Target, phosphocarrier protein HPr from a Deltaproteobacteria bacterium: MIVEETFEIVNEKGMHARAAGKVVALAKQFESEIYLIKDGNAVDAKSILEMMTLAAAKGSKVTVRAEGRDAQTAVAAIGAVIEDKFGEEA

Starting antibody Fv, heavy and light variable domains: VH: EVQLVESGGGLVQPGGSLRLSCAASGFTISDYPMHWVRQAPGKGLEWVASIHVNRDLTSYADSVKGRFTISADTSKNTAYLQMNSLRAEDTAVYYCARPLYYDVTVSGGGTRRDYWGQGTLVTVSS VL: DIQMTQSPSSLSASVGDRVTITCRASQSEFASIAWYQQKPGKAPKLLIYSVYNLLSGVPSRFSGSRSGTDFTLTISSLQPEDFATYYCQQLNYISLVATFGQGTKVEIK

Here is the predicted structure of the unmutated complex.
Amino acid sequence: MIVEETFEIVNEKGMHARAAGKVVALAKQFESEIYLIKDGNAVDAKSILEMMTLAAAKGSKVTVRAEGRDAQTAVAAIGAVIEDKFGEEA
Amino acid sequence: EVQLVESGGGLVQPGGSLRLSCAASGFTISDYPMHWVRQAPGKGLEWVASIHVNRDLTSYADSVKGRFTISADTSKNTAYLQMNSLRAEDTAVYYCARPLYYDVTVSGGGTRRDYWGQGTLVTVSS
Amino acid sequence: DIQMTQSPSSLSASVGDRVTITCRASQSEFASIAWYQQKPGKAPKLLIYSVYNLLSGVPSRFSGSRSGTDFTLTISSLQPEDFATYYCQQLNYISLVATFGQGTKVEIK
């Protein structure tokens, strides 16, 4: 099963190291393979090193793609973290 | 389209048992988390239990642990809530729900929304 | 279990009033906040998910915000169809625990 959805980065600081770390910690909880895609560049959502290369600023569009038995839950969870500003107030 | 239909509610004595059913159509139940949520007359919403078949995961509210069991039969596309050792405080309308999710296709999802059944009334009374 | 403390339990308001409902969450990792509306005899309806995000078809007078562990639903100008009970909910995406606040009944003054 493959699930894919595009989200906008909405927090002031964007996908900086702490935000990327939250995504990685969450992504590792799922069986599915999970990728974040920006401007045609795909990174493994379970790799902090790859995630740090994404450089998604506020206003960027990022596609979350998951493949596996839990792909719906994986995309929903990561999308919620993005849409919740990674827990940041601004 | 997506529909959830609860059944199996009724009148039962304290200490008794009842099994609720949630028949799902328009999606494959094993792919999505499913919830039971109840509401006592004149009271607020209370989450009861959740299941995700594909993650082999169940969870329960403390108020029902050890008495209620959530399960699913994927061949019937139906979720169940087995309720044992029923008490008066278990009297409620029981809803099944599929929380907000995306479609399974790569070409982009359908409408982002949750789905709720109509509810089934369980009355626990002497 | 996660605890959600919602306030007030009820309020009276007039059409056109600004209404604010607050929900304090005991914080859980991998969880987010939603707001539901419920009218008598009906199943709840999702209004806001992931703290800030309006579901398609929900009027723009509804908004969500946060300050620390305090989450707020605001109705900027109350309409006749908005008299209902409102619930916050925390959903944990890993455990699937989906705890509701106690509810806030919004009544006509």

HPr is a small bacterial protein that relays phosphate during sugar uptake. The antibody sits over two of its helices, the edge of a strand and nearby loops. This surface is mixed. Ala76, Ala77, Ala80, Leu26 and Phe30 offer nonpolar ground; Glu5, Glu83 and Asp84 make much of it acidic; Arg69 and Lys85 add positive charge.

In the starting design, heavy Tyr102 lies against HPr Glu5, Phe7, Val75 and Ala76, while heavy Arg112 forms a salt bridge with HPr Glu83. Light Phe30 covers HPr Ala25, Leu26 and Gln29, and light Tyr93 rests on HPr Ala77 and Ala80.

Antibody residues are labeled heavy or light and numbered sequentially along each chain; target residues are labeled HPr. The structures and binding outcomes here are all computed estimates, and only experiments could confirm them.

## Round 1: heavy 52 and 109

The mutations are heavy p.His52Glu, in CDR-H2, and heavy p.Gly109Thr, in CDR-H3. The pair is expected to be a stronger binder than the starting design, so both are carried forward. Glu52 keeps the hydrogen bond that His52 makes to HPr Thr73, and Thr109 has no steady contact. Nearby, heavy Asp56 gains a salt bridge with HPr Arg69. Added negative charge near that arginine may help, though the two mutations are not separated.

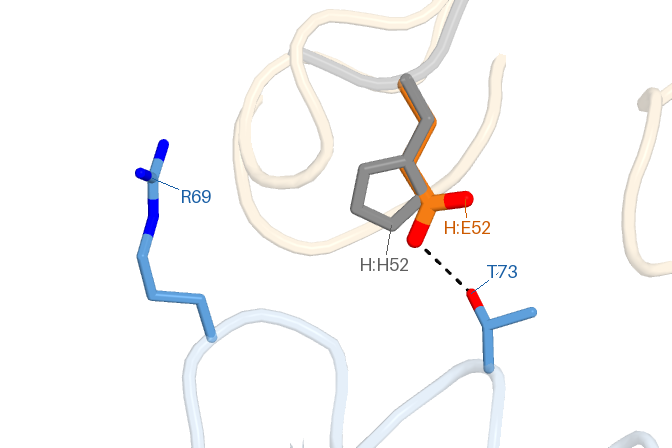
Heavy p.His52Glu near HPr Arg69 and Thr73, with the old side chain gray, the new one orange and HPr residues blue. Each close-up shows one of several predicted models, with close polar atoms joined by dashes; the discussion ignores those that don't recur across predictions.

## Round 2: light 32 and 50

Light p.Ser32Ile, in CDR-L1, is paired with light p.Ser50Glu, in CDR-L2. Computed binding goes down sharply, and the best design so far stays as it was. Ser50 hydrogen-bonds to HPr Glu83; Glu50 instead places a second negative charge close to it. That repulsion is a likely contributor, but Ile32, which only grazes HPr Ala80 and Asp84, could also matter.

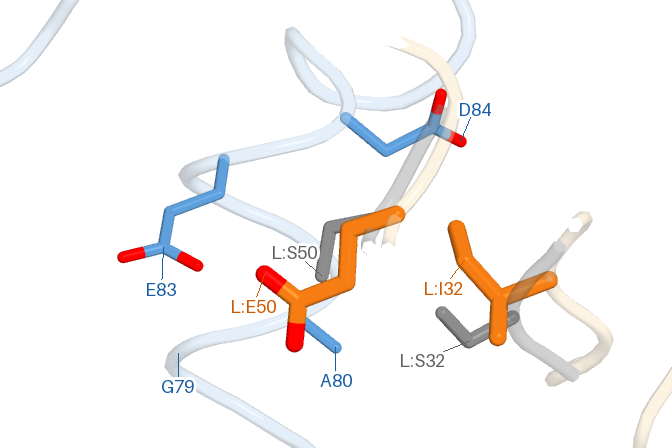
Light p.Ser50Glu and p.Ser32Ile near HPr Gly79, Ala80, Glu83 and Asp84.

## Round 3: heavy 55 and light 51

This round joins heavy p.Arg55Tyr, in CDR-H2, to light p.Val51Leu, in CDR-L2. The predicted effect is strongly negative, and neither mutation is kept. In the best design so far, Arg55 contacts HPr Asp70 and Thr73, and Val51 contacts HPr Asp84. The model gives no trustworthy placement for the double mutant, so its new contacts cannot be read and the blame cannot be assigned.

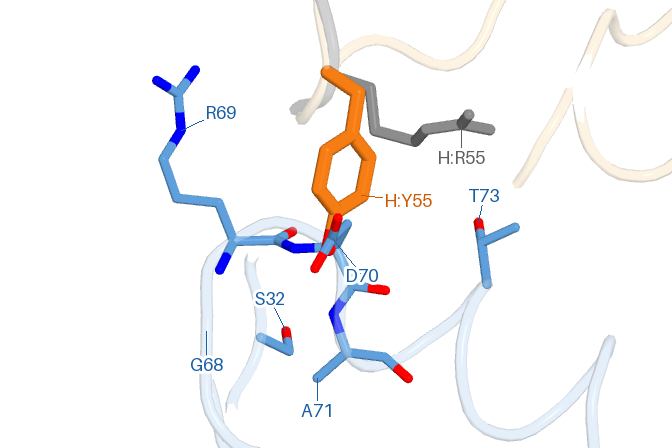
Heavy p.Arg55Tyr laid onto the earlier design's pose, near HPr Arg69, Asp70 and Thr73.

## Round 4: heavy 53

Heavy p.Val53Ile adds a little nonpolar bulk in CDR-H2. The prediction shows essentially no change, so Val53 remains. Neither side chain makes a steady contact with HPr, which fits the flat result.

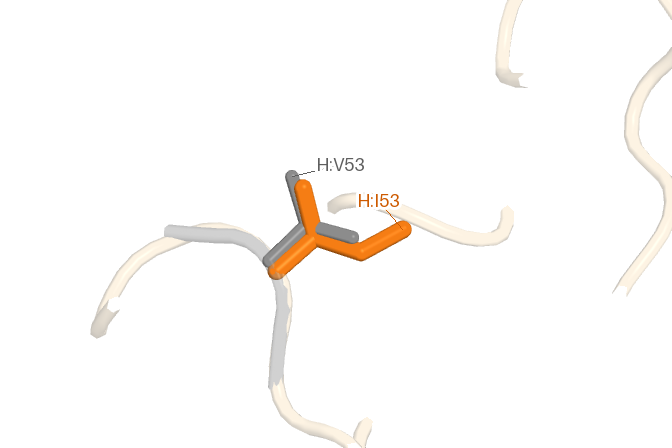
Heavy p.Val53Ile, with no HPr residue close enough to be drawn.

## Round 5: heavy 55

Heavy p.Arg55Lys exchanges one positive side chain for another. It comes out behind in the prediction, and Arg55 stays. Lys55 still touches HPr Asp70 but loses HPr Thr73. Elsewhere, light Tyr93 lets go of HPr Ala76, while the side chain of heavy Asn54 gains a hydrogen bond to the backbone of HPr Arg69. Since positive charge is retained, charge alone does not account for the drop, and the contacts leave its cause open.

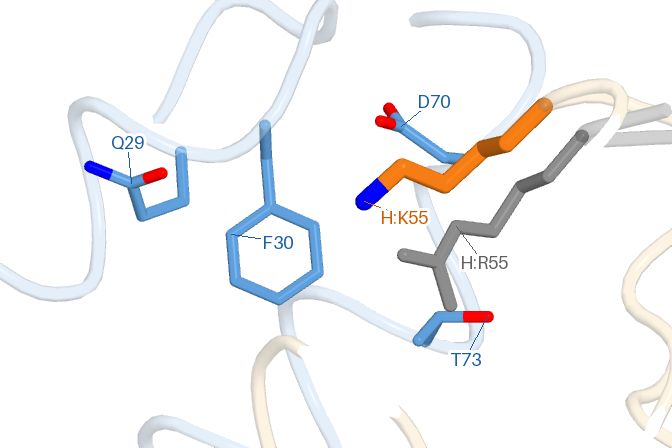
Heavy p.Arg55Lys near HPr Gln29, Phe30, Asp70 and Thr73.

## Round 6: heavy 103

Heavy p.Asp103Asn removes a negative charge from CDR-H3. Computed binding holds level, and Asp103 is retained. Both side chains only graze HPr Gln72, so the charge seems to have little to act on here.

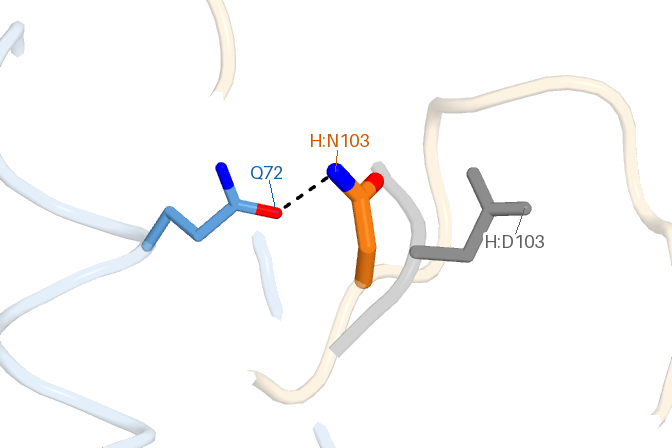
Heavy p.Asp103Asn near HPr Gln72.

## Round 7: heavy 101 and 102

Heavy p.Tyr101Thr and heavy p.Tyr102Ser trim two neighboring aromatics in CDR-H3. Together they are expected to bind about as well as the best design so far, which is unchanged. Thr101 gives up most of Tyr101's contact with HPr Gln72, Thr73 and Ala76. Ser102 loses HPr Phe7 and Ala76, but gains a hydrogen bond to HPr Glu5 and touches Val75. New contacts from heavy Tyr32, Glu52 and Asn54 may offset the lost surface.

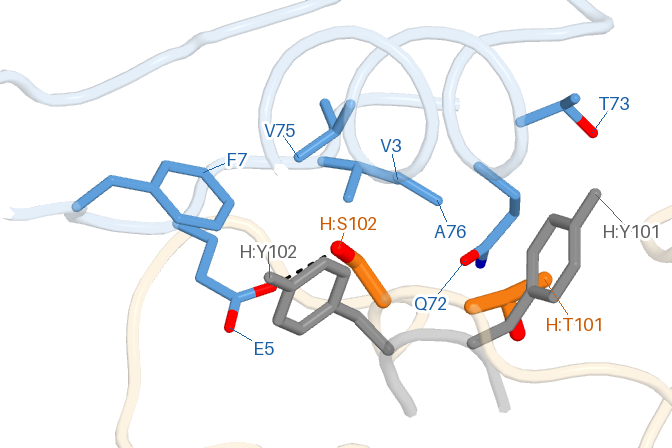
Heavy p.Tyr102Ser and p.Tyr101Thr near HPr Glu5, Phe7, Gln72, Thr73 and Ala76.

## Round 8: heavy 32 and 54

Heavy p.Tyr32Met, in CDR-H1, comes with heavy p.Asn54Asp, in CDR-H2. The double mutant is expected to be a weaker binder, and both positions revert. Met32 grazes HPr Gln72 just as Tyr32 does. At position 54, the backbone hydrogen bond to HPr Arg69 disappears, and Asp54 barely reaches that residue despite its opposite charge. The lost bond may contribute, but the round does not isolate either mutation.

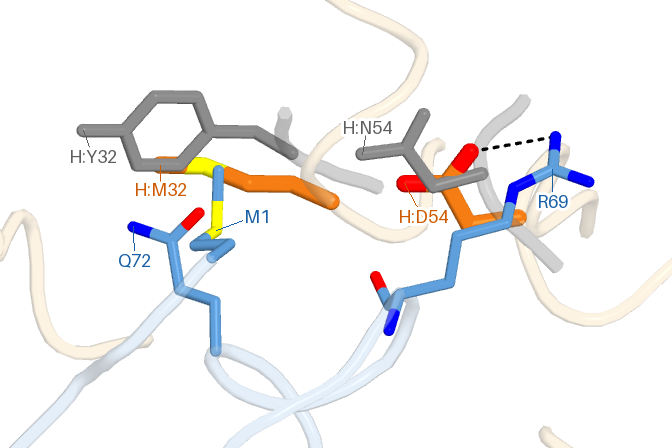
Heavy p.Asn54Asp and p.Tyr32Met near HPr Met1, Arg69 and Gln72.

## Round 9: light 93

Light p.Tyr93Ser replaces a large aromatic in CDR-L3 with a small polar side chain. Computed binding goes down, so Tyr93 stays. The tyrosine spans HPr Thr73, Ala76, Ala77 and Ala80; the serine keeps only Ala77. Serine is probably too small to cover this largely nonpolar helix face.

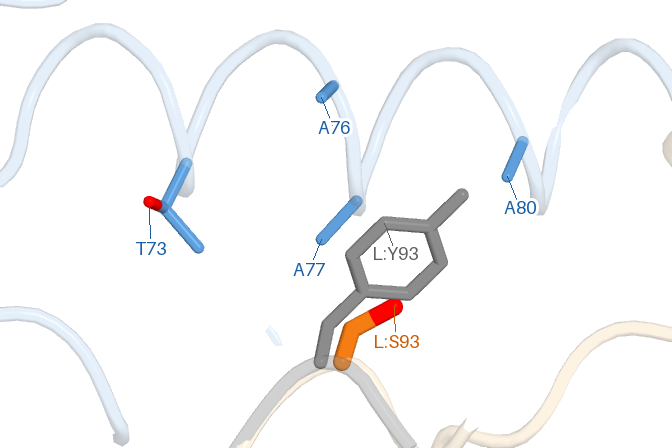
Light p.Tyr93Ser near HPr Thr73, Ala76, Ala77 and Ala80.

## Round 10: heavy 102

Heavy p.Tyr102Phe removes just a hydroxyl from CDR-H3. The predicted effect is positive, and Phe102 joins the best design so far. It keeps the contacts with HPr Glu5, Phe7 and Ala76, as well as the backbone hydrogen bond to Gln72, and adds Val75. A likely reason is that the less polar ring suits the nonpolar side chains here.

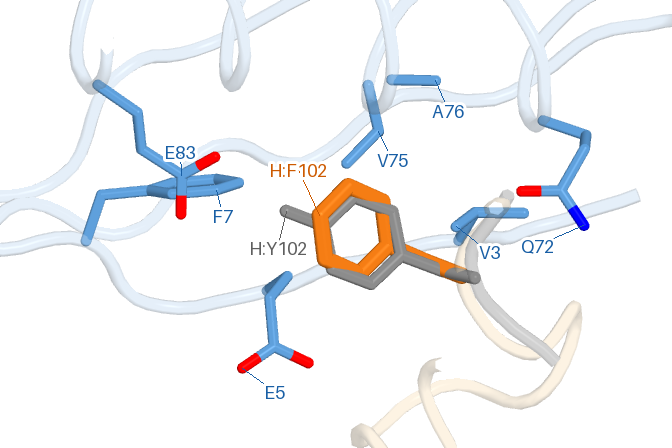
Heavy p.Tyr102Phe near HPr Glu5, Phe7, Val75 and Ala76.

## Round 11: light 30

Light p.Phe30Leu swaps an aromatic in CDR-L1 for a smaller nonpolar side chain. The variant comes out behind in the prediction, and Phe30 is kept. Leu30 still meets HPr Leu26 but loses Gln29. Meanwhile, light Arg66 gains a salt bridge with HPr Asp84. With one contact lost and a favorable one gained, the contacts do not settle the cause.

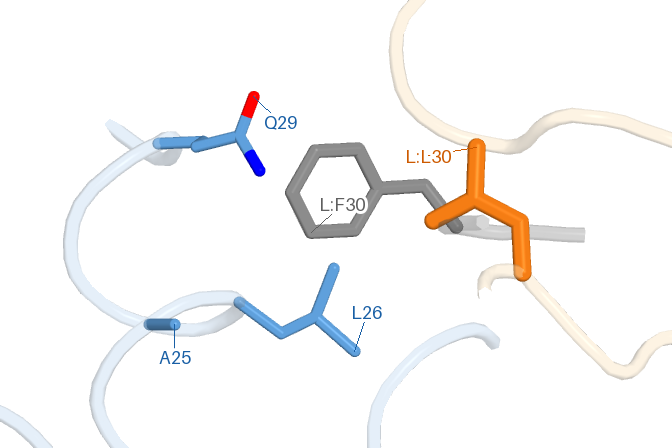
Light p.Phe30Leu near HPr Ala25, Leu26 and Gln29.

## Round 12: heavy 114 and light 94

Heavy p.Asp114Ala, late in CDR-H3, is combined with light p.Ile94Val, in CDR-L3. The pair is expected to be a stronger binder, and both mutations are carried forward. Position 114 has no steady contact before or after, and Val94 keeps HPr Gln29 but loses Phe30. Gains appear elsewhere: heavy Ser107 hydrogen-bonds to the backbone of HPr Glu4, and heavy Asp31 meets HPr Met1. Neither mutation can be given the credit, and their own contacts do not explain the gain.

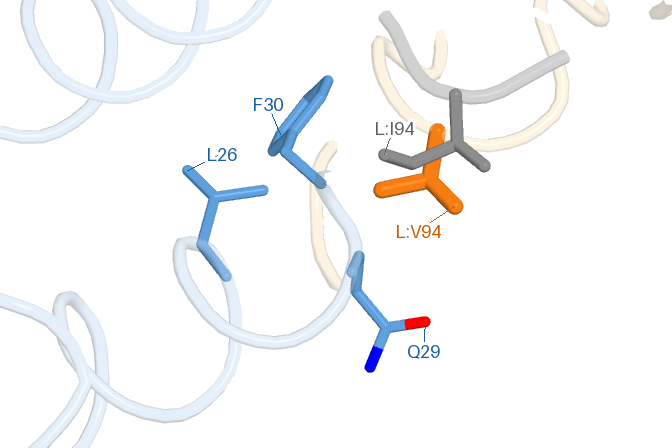
Light p.Ile94Val near HPr Leu26, Gln29 and Phe30.

## Round 13: light 52

Light p.Tyr52Gly strips away a whole side chain in CDR-L2. The prediction barely moves, and Tyr52 stays in the best design so far. Its contacts with HPr Asp84 and Lys85 vanish. In partial exchange, light Ser50 hydrogen-bonds to HPr Glu83 and light Ser67 to Glu89, which may compensate.

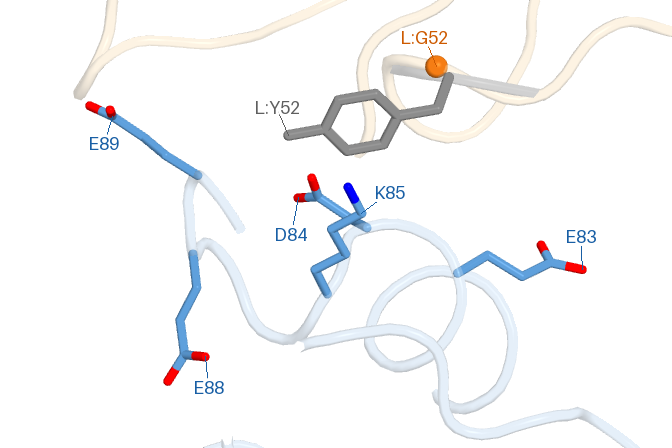
Light p.Tyr52Gly near HPr Glu83, Asp84, Lys85 and Glu89.

## Round 14: light 94

Light p.Val94Pro puts a more rigid residue in CDR-L3. Computed binding neither rises nor falls appreciably, so Val94 remains. Pro94 touches HPr Leu26 and Phe30 as well as Gln29, but heavy Tyr32 loses Gln72 and heavy Glu52 no longer rests against Thr73. These shifts may cancel out.

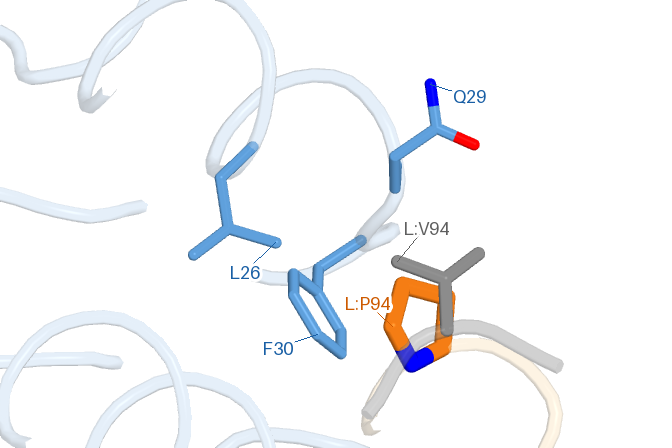
Light p.Val94Pro near HPr Leu26, Gln29 and Phe30.

## Round 15: heavy 101 and 102

Heavy p.Tyr101Pro and heavy p.Phe102Leu change both neighbors in CDR-H3 again. Computed binding goes down, and neither is kept. Pro101 loses Tyr101's contacts with HPr Gln72, Thr73 and Ala76. Leu102 holds Ala76 but leaves Glu5 and Phe7, and the backbone hydrogen bonds from heavy Gly108 and Gly110 to Glu5 are lost. A new salt bridge between heavy Arg112 and HPr Glu5 apparently does not make up for this reduced coverage. The two mutations' shares remain unknown.

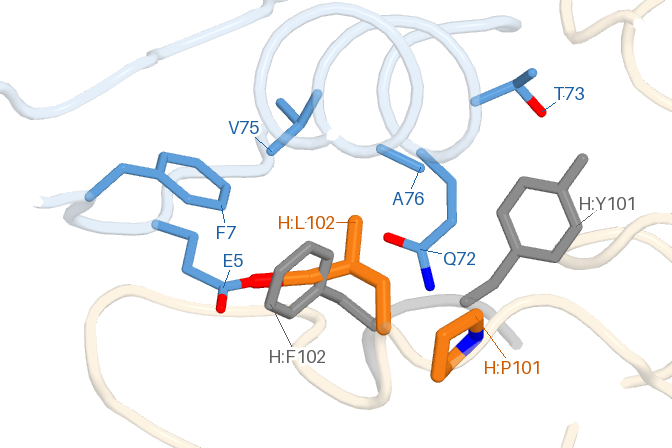
Heavy p.Phe102Leu and p.Tyr101Pro near HPr Glu5, Phe7, Gln72, Thr73 and Ala76.

## Round 16: heavy 55 and light 30

Heavy p.Arg55Asn is tried with light p.Phe30Leu. The pair is predicted to bind much as the best design so far does, and that design stands. Asn55 moves from HPr Asp70 to Arg69. Leu30 leaves Ala25, Leu26 and Gln29, only brushing Asp84, while neighboring light Ala31 picks up Ala80, Val81 and Asp84. That replacement contact may soften the loss.

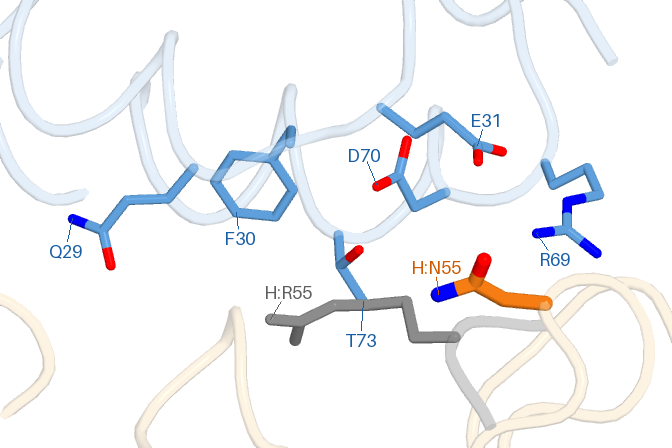
Heavy p.Arg55Asn near HPr Arg69, Asp70 and Thr73.

## Round 17: heavy 55

Heavy p.Arg55Tyr returns, this time alone. No real change in binding is predicted, and Arg55 is retained. Tyr55 touches HPr Glu31, Arg69 and Asp70, where Arg55 meets only Asp70. So tyrosine is tolerated in this background. The steep predicted loss in round 3 may owe more to light p.Val51Leu or to the combination, but the backgrounds differ.

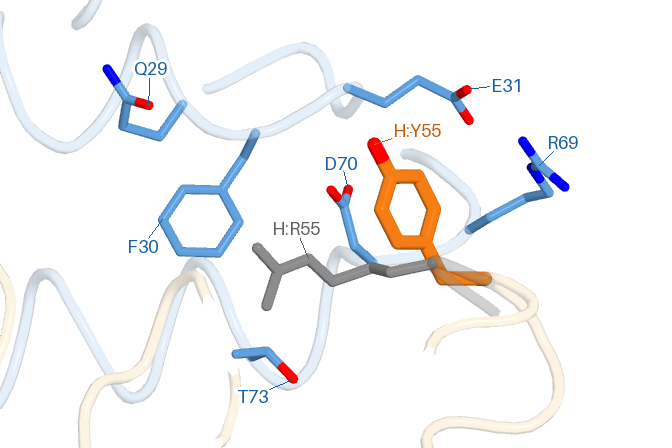
Heavy p.Arg55Tyr near HPr Glu31, Arg69 and Asp70.

## Round 18: heavy 56 and light 30

Heavy p.Asp56Ser, in CDR-H2, accompanies light p.Phe30Ser. The prediction is again about level, and neither mutation is adopted. Asp56 only grazes HPr Arg69 in the best design so far, and Ser56 makes no steady contact. Ser30 gives up Ala25, Leu26 and Gln29 for a glancing touch on Val81. Light Ser50 gains a hydrogen bond to Glu83, and light Tyr93 reaches Thr73, which may compensate.

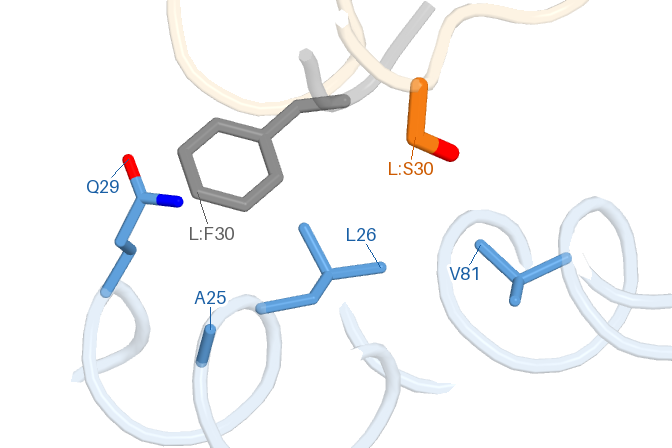
Light p.Phe30Ser near HPr Ala25, Leu26, Gln29 and Val81.

## The final design

The overall best is the design reached in round 12. It carries heavy p.His52Glu, p.Tyr102Phe, p.Gly109Thr and p.Asp114Ala, plus light p.Ile94Val, and is predicted to bind far more strongly than the start.

Final antibody Fv, heavy and light variable domains: VH: EVQLVESGGGLVQPGGSLRLSCAASGFTISDYPMHWVRQAPGKGLEWVASIEVNRDLTSYADSVKGRFTISADTSKNTAYLQMNSLRAEDTAVYYCARPLYFDVTVSGTGTRRAYWGQGTLVTVSS VL: DIQMTQSPSSLSASVGDRVTITCRASQSEFASIAWYQQKPGKAPKLLIYSVYNLLSGVPSRFSGSRSGTDFTLTISSLQPEDFATYYCQQLNYVSLVATFGQGTKVEIK

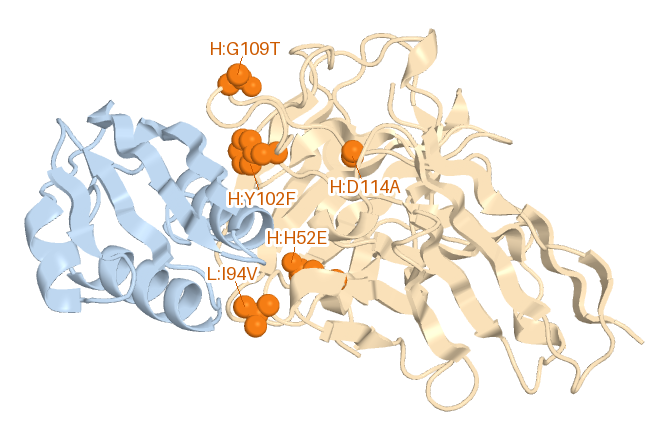
The whole final complex, with HPr pale blue, the antibody pale orange and the side chains that differ from the start shown as orange spheres.

## What this target wants from a binder

The predictions favor a nonpolar aromatic at heavy 102, against HPr Phe7 and Ala76. Phenylalanine comes out ahead of tyrosine there. Serine is tolerated alongside Thr101, while leucine is tried only in a losing pair with Pro101. Light 93 favors a broad aromatic over the alanine-lined helix; serine alone costs predicted binding.

Near HPr Glu83, the predictions favor a small polar residue at light 50 and a positive one at heavy 112, though position 112 is never varied. Adding negative charge at light 50 looks unwise, with the caveat that glutamate is tested only beside Ile32. At heavy 52, glutamate hydrogen-bonds to HPr Thr73 and belongs to a favorable pair.

Some contacts are more replaceable than they look. Light Tyr52 can become glycine with little predicted cost. Light 30 does worse as leucine in one background, yet leucine and serine are tolerated in paired mutations later. Heavy 55 accepts tyrosine, and asparagine in a pair, but lysine scores worse in an earlier background. The broader lesson is to keep the nonpolar helix face covered, match charge to the acidic and basic patches, and judge each mutation by what the whole interface does in response.